Minibinder design against a bacterial malolactic protein

The target was a bacterial malolactic protein, and the sequence used may represent just one domain of it. Its binding site was a largely helical surface, where exposed hydrophobic side chains lay beside charged ones.

Target sequence: MKGIELLNNPFLNKGTAFTNEERKQLGLEGLLPANVRTLEQQAEQCYEQFKAKQTDFEKRLFLMAIFNRNRTLFLQIDF

The starting design was a helical minibinder of 67 residues: SRVARDLAIARQYFDEMAAIDDLEALAAYLQRNGREFIEKASNPEVFSKLSDDQRRVVEDVYDAVYN

Folding the sequences together gives this model.
Amino acid sequence: MKGIELLNNPFLNKGTAFTNEERKQLGLEGLLPANVRTLEQQAEQCYEQFKAKQTDFEKRLFLMAIFNRNRTLFLQIDF
Amino acid sequence: SRVARDLAIARQYFDEMAAIDDLEALAAYLQRNGREFIEKASNPEVFSKLSDDQRRVVEDVYDAVYN
Repeated sequence: MKGIELLNNPFLNKGTAFTNEERKQLGLEGLLPANVRTLEQQAEQCYEQFKAKQTDFEKRLFLMAIFNRNRTLFLQIDF
Repeated sequence: SRVARDLAIARQYFDEMAAIDDLEALAAYLQRNGREFIEKASNPEVFSKLSDDQRRVVEDVYDAVYN
């Protein structure tokens, strides 16, 4: 599985945590922002965004969006 | 009126979404219903009658469905 197909699979998608070598091997070059951010860095930012949501339902929508796109990141937010 | 009907439909969607605790179920619900919810709730005459919390939800759902 390569390219956009990989990014559309919530169990395989790593967002910007794909290393430059992985992006080359998996056909992801040009499909992601150029930066590489570790899963931990992404999770820290997600946690801050989660906390900033004003209601429990908005927090649930935020988590749903991550759950639907990137299951690895979703699990990392809880540490 | 049409505005009143669309507002009632949008409010029904709000109630149904709020009752879904499971994230997979919420995602599936929005896959089926999200576009109609946005169509009704984004009408300026309907949107202007929503609370601030509800308006933020409309924006978040729009992003989840279309982005």

In the starting model, binder helix 2 laid L23, L26, A27 and L30 against target M64. Binder M17 in helix 1 and V57 in helix 4 met target F57, and binder V61 met target L61. Salt bridges joined binder D21, R56 and D60 to target R60, E58 and K53, respectively.

All structures and binding outcomes here were computed predictions based on modelled interfaces, not measurements. Each mutant was made from the current lead, initially the starting design, and compared with it.

1. F14A shortened a helix 1 residue that had no steady contact with the target. Predicted affinity was far lower, and the edit was dropped. The mutant could not be placed on the target with confidence. No lost contact accounted for this, though the ring may have helped set the binder's shape in this sequence.

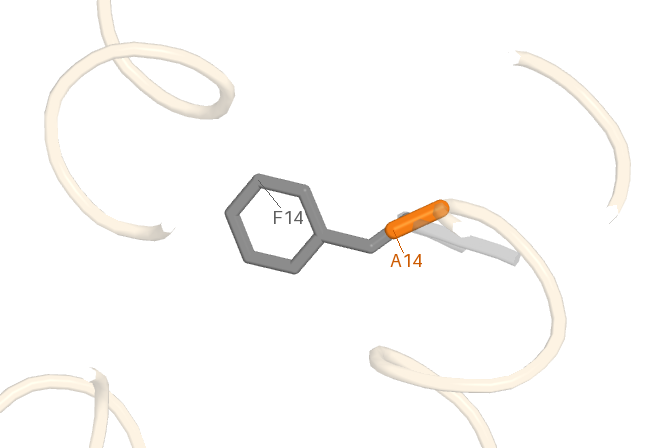
F14A, with no target residue near enough to draw; in the close-ups the old side chain is gray, the new one orange and target residues blue. Only one of the repeated predictions is pictured each time, with dashes for its possible hydrogen bonds; the description keeps to bonds found in a majority of the models.

2. E24D took one methylene from a helix 2 glutamate that only grazed target F67. The modelled interaction got weaker, so E24 stayed. The aspartate did pack against F67, but the extra contact brought no benefit. Aspartate is less suited to helices than glutamate, which may have contributed.

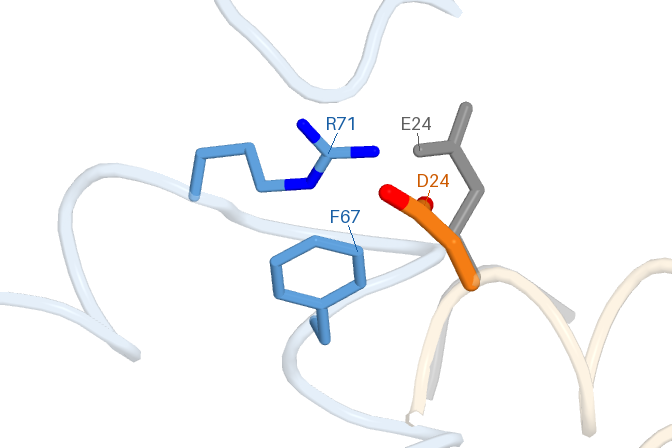
E24D beside target F67 and R71.

3. V61L enlarged the helix 4 valine that rested on target L61. The mutant was far inferior by the score and was discarded. Its model gave no reliable binding position, leaving the new contacts unknown. Both side chains are hydrophobic, so the likely problem was fit, with leucine reaching farther than the space allowed.

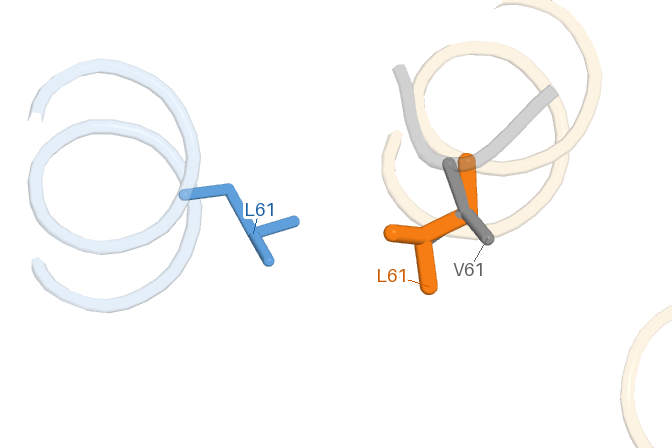
The binder edit V61L next to the target's own L61.

4. I20E put an acid in the loop after helix 1, where isoleucine made only slight contact with target R60. This mutant was predicted to bind much worse, and I20 was retained. Although a salt bridge to R60 might have seemed possible, no dependable pose emerged. The isoleucine may have mattered more for supporting the loop than for touching the target.

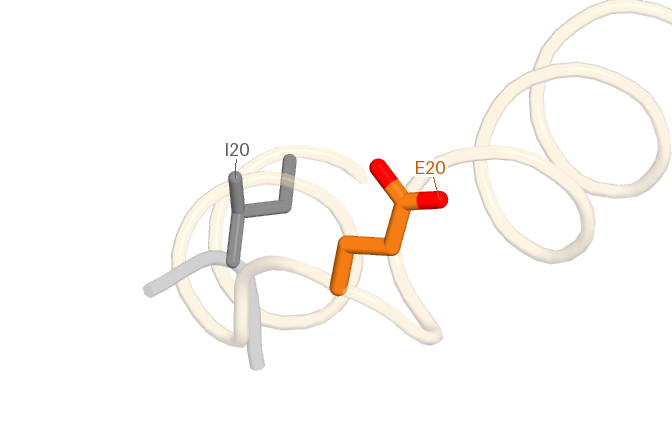
I20E, with the mutant overlaid on the earlier design's pose and no target residue within drawing range.

5. D60I replaced a helix 4 aspartate that formed a salt bridge with target K53 but also sat near the like charge of target E58. Predicted affinity increased, and the mutant became the current lead. The isoleucine packed against target K53, E58 and L61. Elsewhere, binder A18 gained contact with target F57, binder L26 with target L61 and binder A27 with target N68, while binder L30 left target M64. Nonpolar packing and relief from repulsion probably outweighed the lost salt bridge.

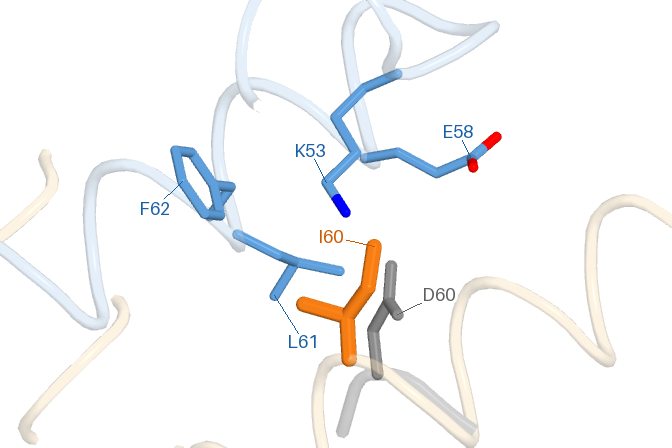
D60I among target K53, E58, L61 and F62.

6. M17R introduced a positive charge where a helix 1 methionine lay against target F57. The modelled interaction got much weaker, and the edit was not kept. The binder adopted a different pose, in which the arginine had no steady target contact. A charged group was probably a poor substitute beside the aromatic ring, and the nearby target R60 may have repelled it.

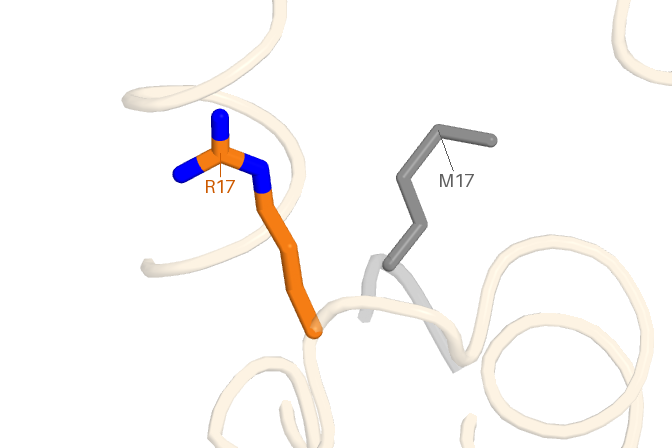
M17R, with the old binder superposed on the new pose and no target residue close enough to show.

7. E24F placed an aromatic ring at the helix 2 position that lightly brushed target F67. The result was inferior by the score, leaving the current lead unchanged. The new ring packed on F67 and binder L30 regained target M64, but binder A27 lost target N68. Both substitutions at position 24 thus added contact with F67 yet fared worse, and the contacts did not explain why.

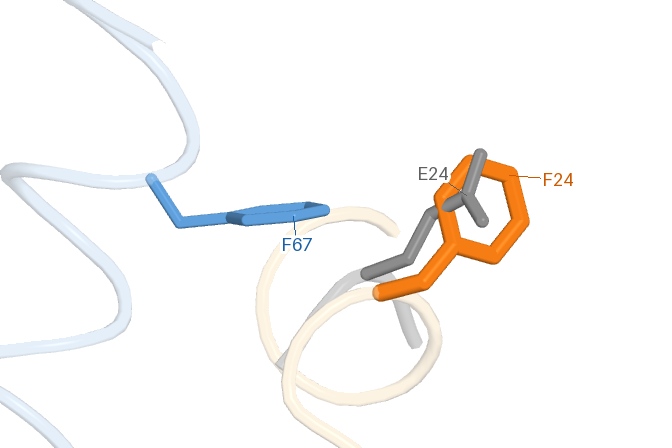
E24F alongside target F67.

8. L26K swapped in lysine for a helix 2 leucine nestled against target R60, L61 and M64. Predicted affinity decreased sharply, so the leucine remained. No trustworthy pose was found. The edit would have buried a charge against two hydrophobic residues and next to an arginine, a likely reason for the loss.

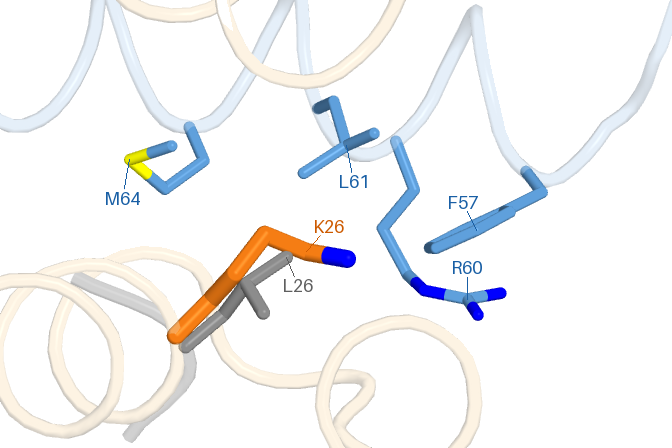
L26K, with the mutant laid onto the earlier design's pose, near target F57, R60, L61 and M64.

9. A18K lengthened a helix 1 alanine that touched target F57 and made a backbone hydrogen bond to target R60. Predicted affinity was about the same, and the edit was not carried forward. Lysine kept both interactions, although binder L26 lost contact with target R60. A bond made through the backbone needs no particular side chain, which may explain the tolerance.

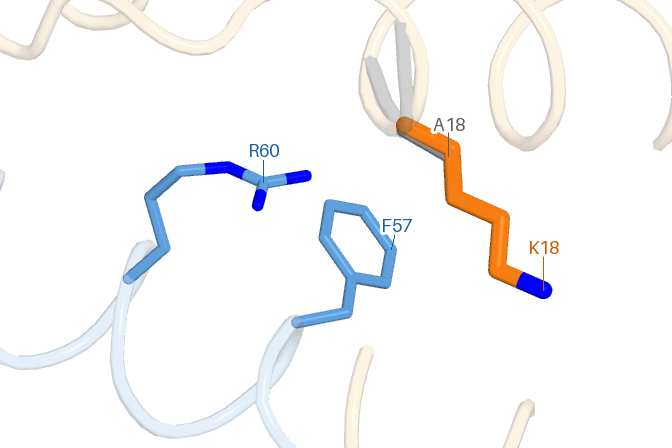
A18K with target F57 and R60.

10. A4R changed an alanine early in helix 1 that had no consistent target contact. The modelled interaction was essentially unchanged, and the current lead stood. The arginine found no partner on the target either, as expected for a position away from the interface.

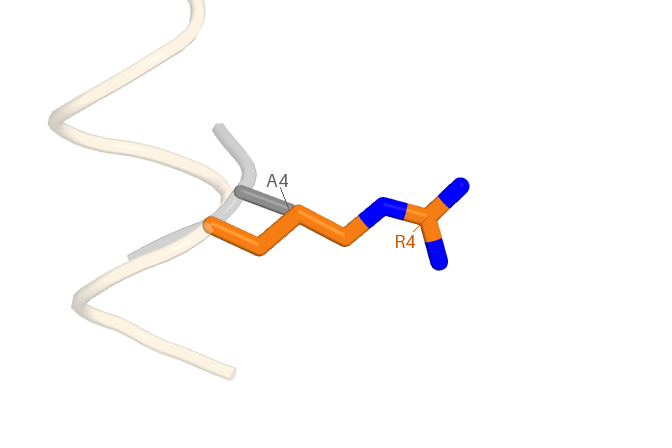
A4R, with no target residue near enough to appear.

11. R56E reversed the charge of a helix 4 arginine that packed on target Q54 and E58 and formed a salt bridge with the latter. The mutant was predicted to bind worse and was set aside. The glutamate made a salt bridge with target K53 instead and still touched E58, but no longer Q54. The new ion pair apparently did not make up for losing the old one and placing an acid against an acid.

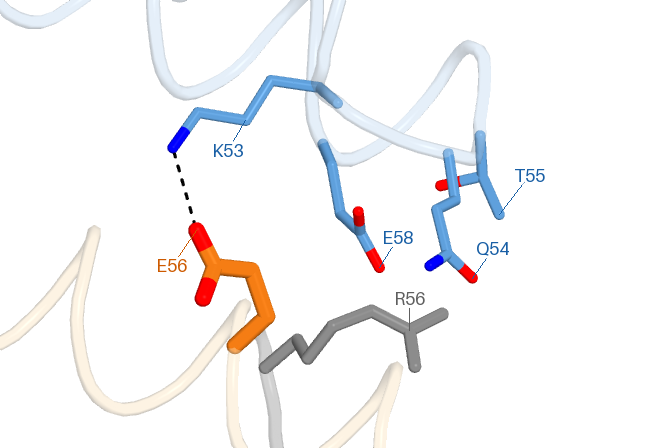
R56E near target K53, Q54, T55 and E58.

12. V57I added a methyl group to a helix 4 valine in contact with target F57 and L61. The mutant was level with the current lead by the score, so valine was kept. Isoleucine touched the same two residues, suggesting that either branched side chain covered this patch adequately.

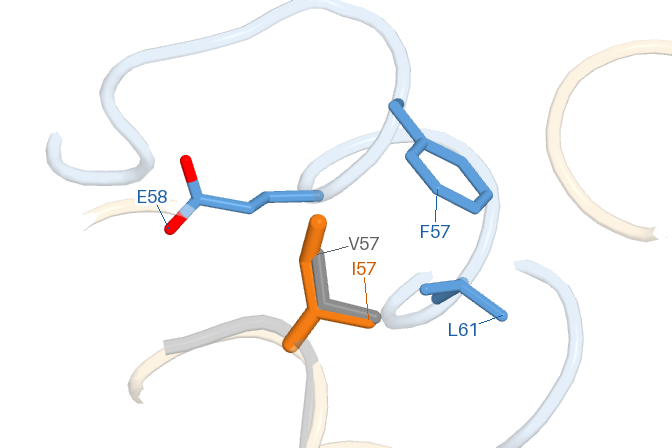
V57I with target F57, E58 and L61.

13. A27F put a large ring in place of a helix 2 alanine lying against target M64 and N68. Predicted affinity was lower, and A27 was retained. The phenylalanine had the same two partners, and binder L30 regained target M64. The contacts alone did not explain the decline, but the bulk may have hindered close seating of the helix.

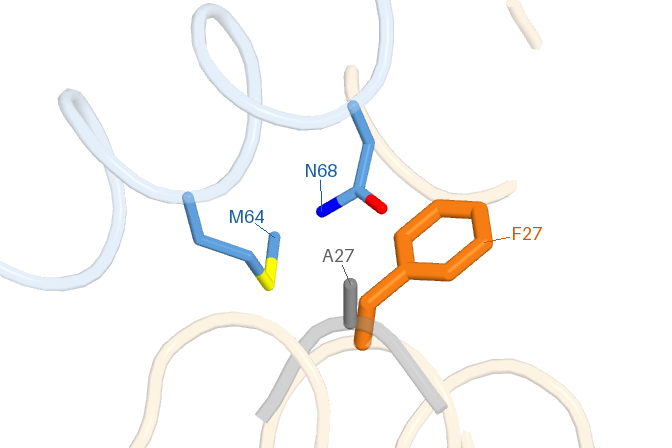
A27F beside target M64 and N68.

14. A18L tried a larger hydrophobic residue at the helix 1 position that contacted target F57 and hydrogen-bonded through the backbone to target R60. The mutant was predicted to bind about as well as the current lead and was not adopted. Both interactions persisted. With alanine, lysine and leucine performing alike, the side chain here seemed to matter little.

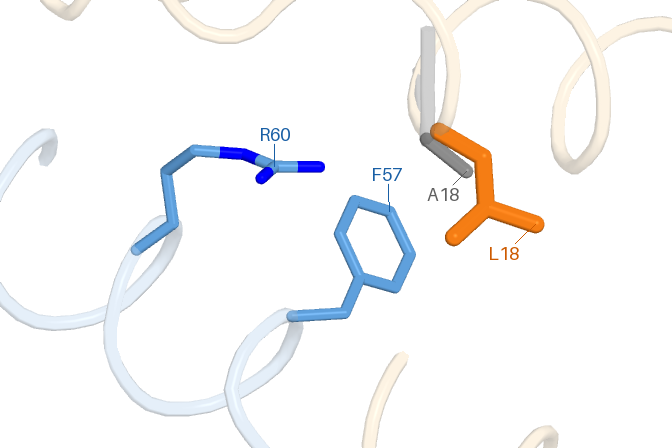
A18L next to target F57 and R60.

15. F14A was tried again, now in the design carrying D60I, where the helix 1 phenylalanine just reached target F57. The modelled interaction got much stronger, and this mutant became the current lead. The alanine had no steady target contact, but the pose shifted. Binder A27 gained target F67, and binder L30 gained target L61 and M64. Binder M17 left target F57, and binder A18 and I20 lost their backbone hydrogen bonds to target R60. Removing the ring may have let the binder settle more fully onto helix 2. The starting design lacked only D60I and had responded in the opposite way, so the benefit appeared to depend on that edit.

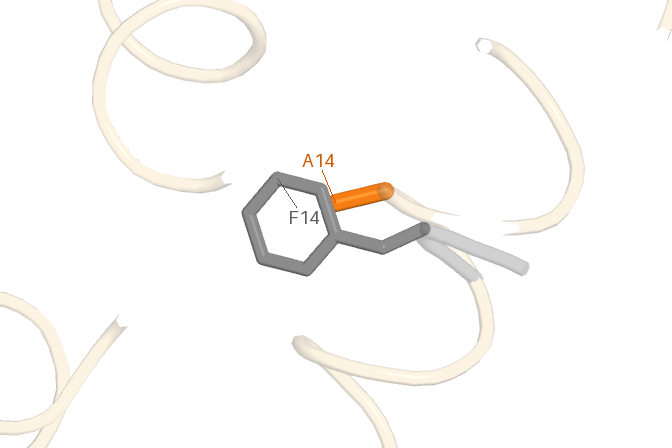
F14A in the D60I design, with the old binder laid onto the new pose and no target residue close enough to draw.

16. R35K altered a helix 2 arginine that packed on target N8 and hydrogen-bonded to its backbone, while lying near the like charge of target R69. Predicted affinity was far lower, and the arginine stayed. The lysine made no steady target contact, and the pose shifted. Binder M17, A18 and I20 recovered the contacts lost in mutant 15, while binder A27 left target F67 and binder L30 left target L61 and A65. Since the charge was conserved, the reach and hydrogen bonding of arginine's guanidinium group probably helped hold the preferred pose.

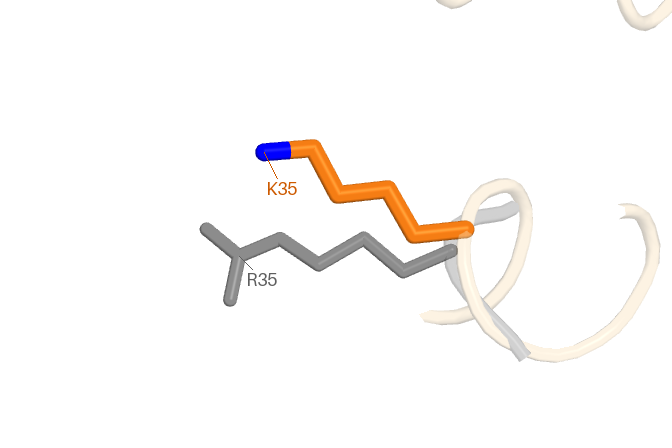
R35K, with the old binder overlaid on the new pose and no target residue within drawing range.

The best design overall was mutant 15, F14A+D60I. Its interface was modelled with confidence, and it was predicted to bind far better than the starting design.

Final sequence: SRVARDLAIARQYADEMAAIDDLEALAAYLQRNGREFIEKASNPEVFSKLSDDQRRVVEIVYDAVYN

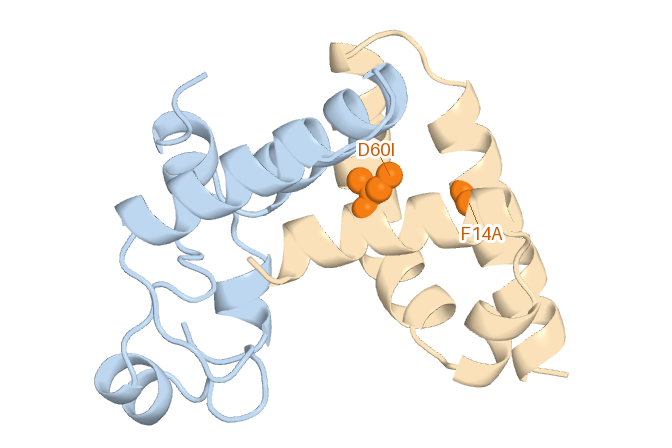
The final complex, with the target in pale blue, the binder in pale orange and the side chains that differ from the start as orange spheres.

Against this target, the predictions favored nonpolar coverage of target F57, L61, F62, M64 and F67. Binder L23, L26, A27 and L30 supplied it from helix 2, and V57, I60, V61 and A64 from helix 4. Fit mattered as well as hydrophobicity: leucine was favored over lysine at 26, alanine over phenylalanine at 27, valine over leucine at 61 and isoleucine over aspartate at 60. Position 57 accepted valine or isoleucine.

Around that patch, the predictions favored arginine at binder 35 for the backbone of target N8, and arginine at binder 56 for target E58. The final model also paired binder D21 with target R60 and binder D63 with target K53, and placed binder N67 in hydrogen bonds with target T16, Q42 and Q49, though these positions were never varied.

The edits to avoid, by these predictions, were charges at binder 17, 20 and 26, extra bulk at 27 and 61, lysine at 35, glutamate at 56, and aspartate or phenylalanine at 24. Positions 4 and 18 tolerated the changes tried. Most of these preferences were established before mutant 15 shifted the pose and may depend on that context, just as alanine at 14 was favored only alongside isoleucine at 60.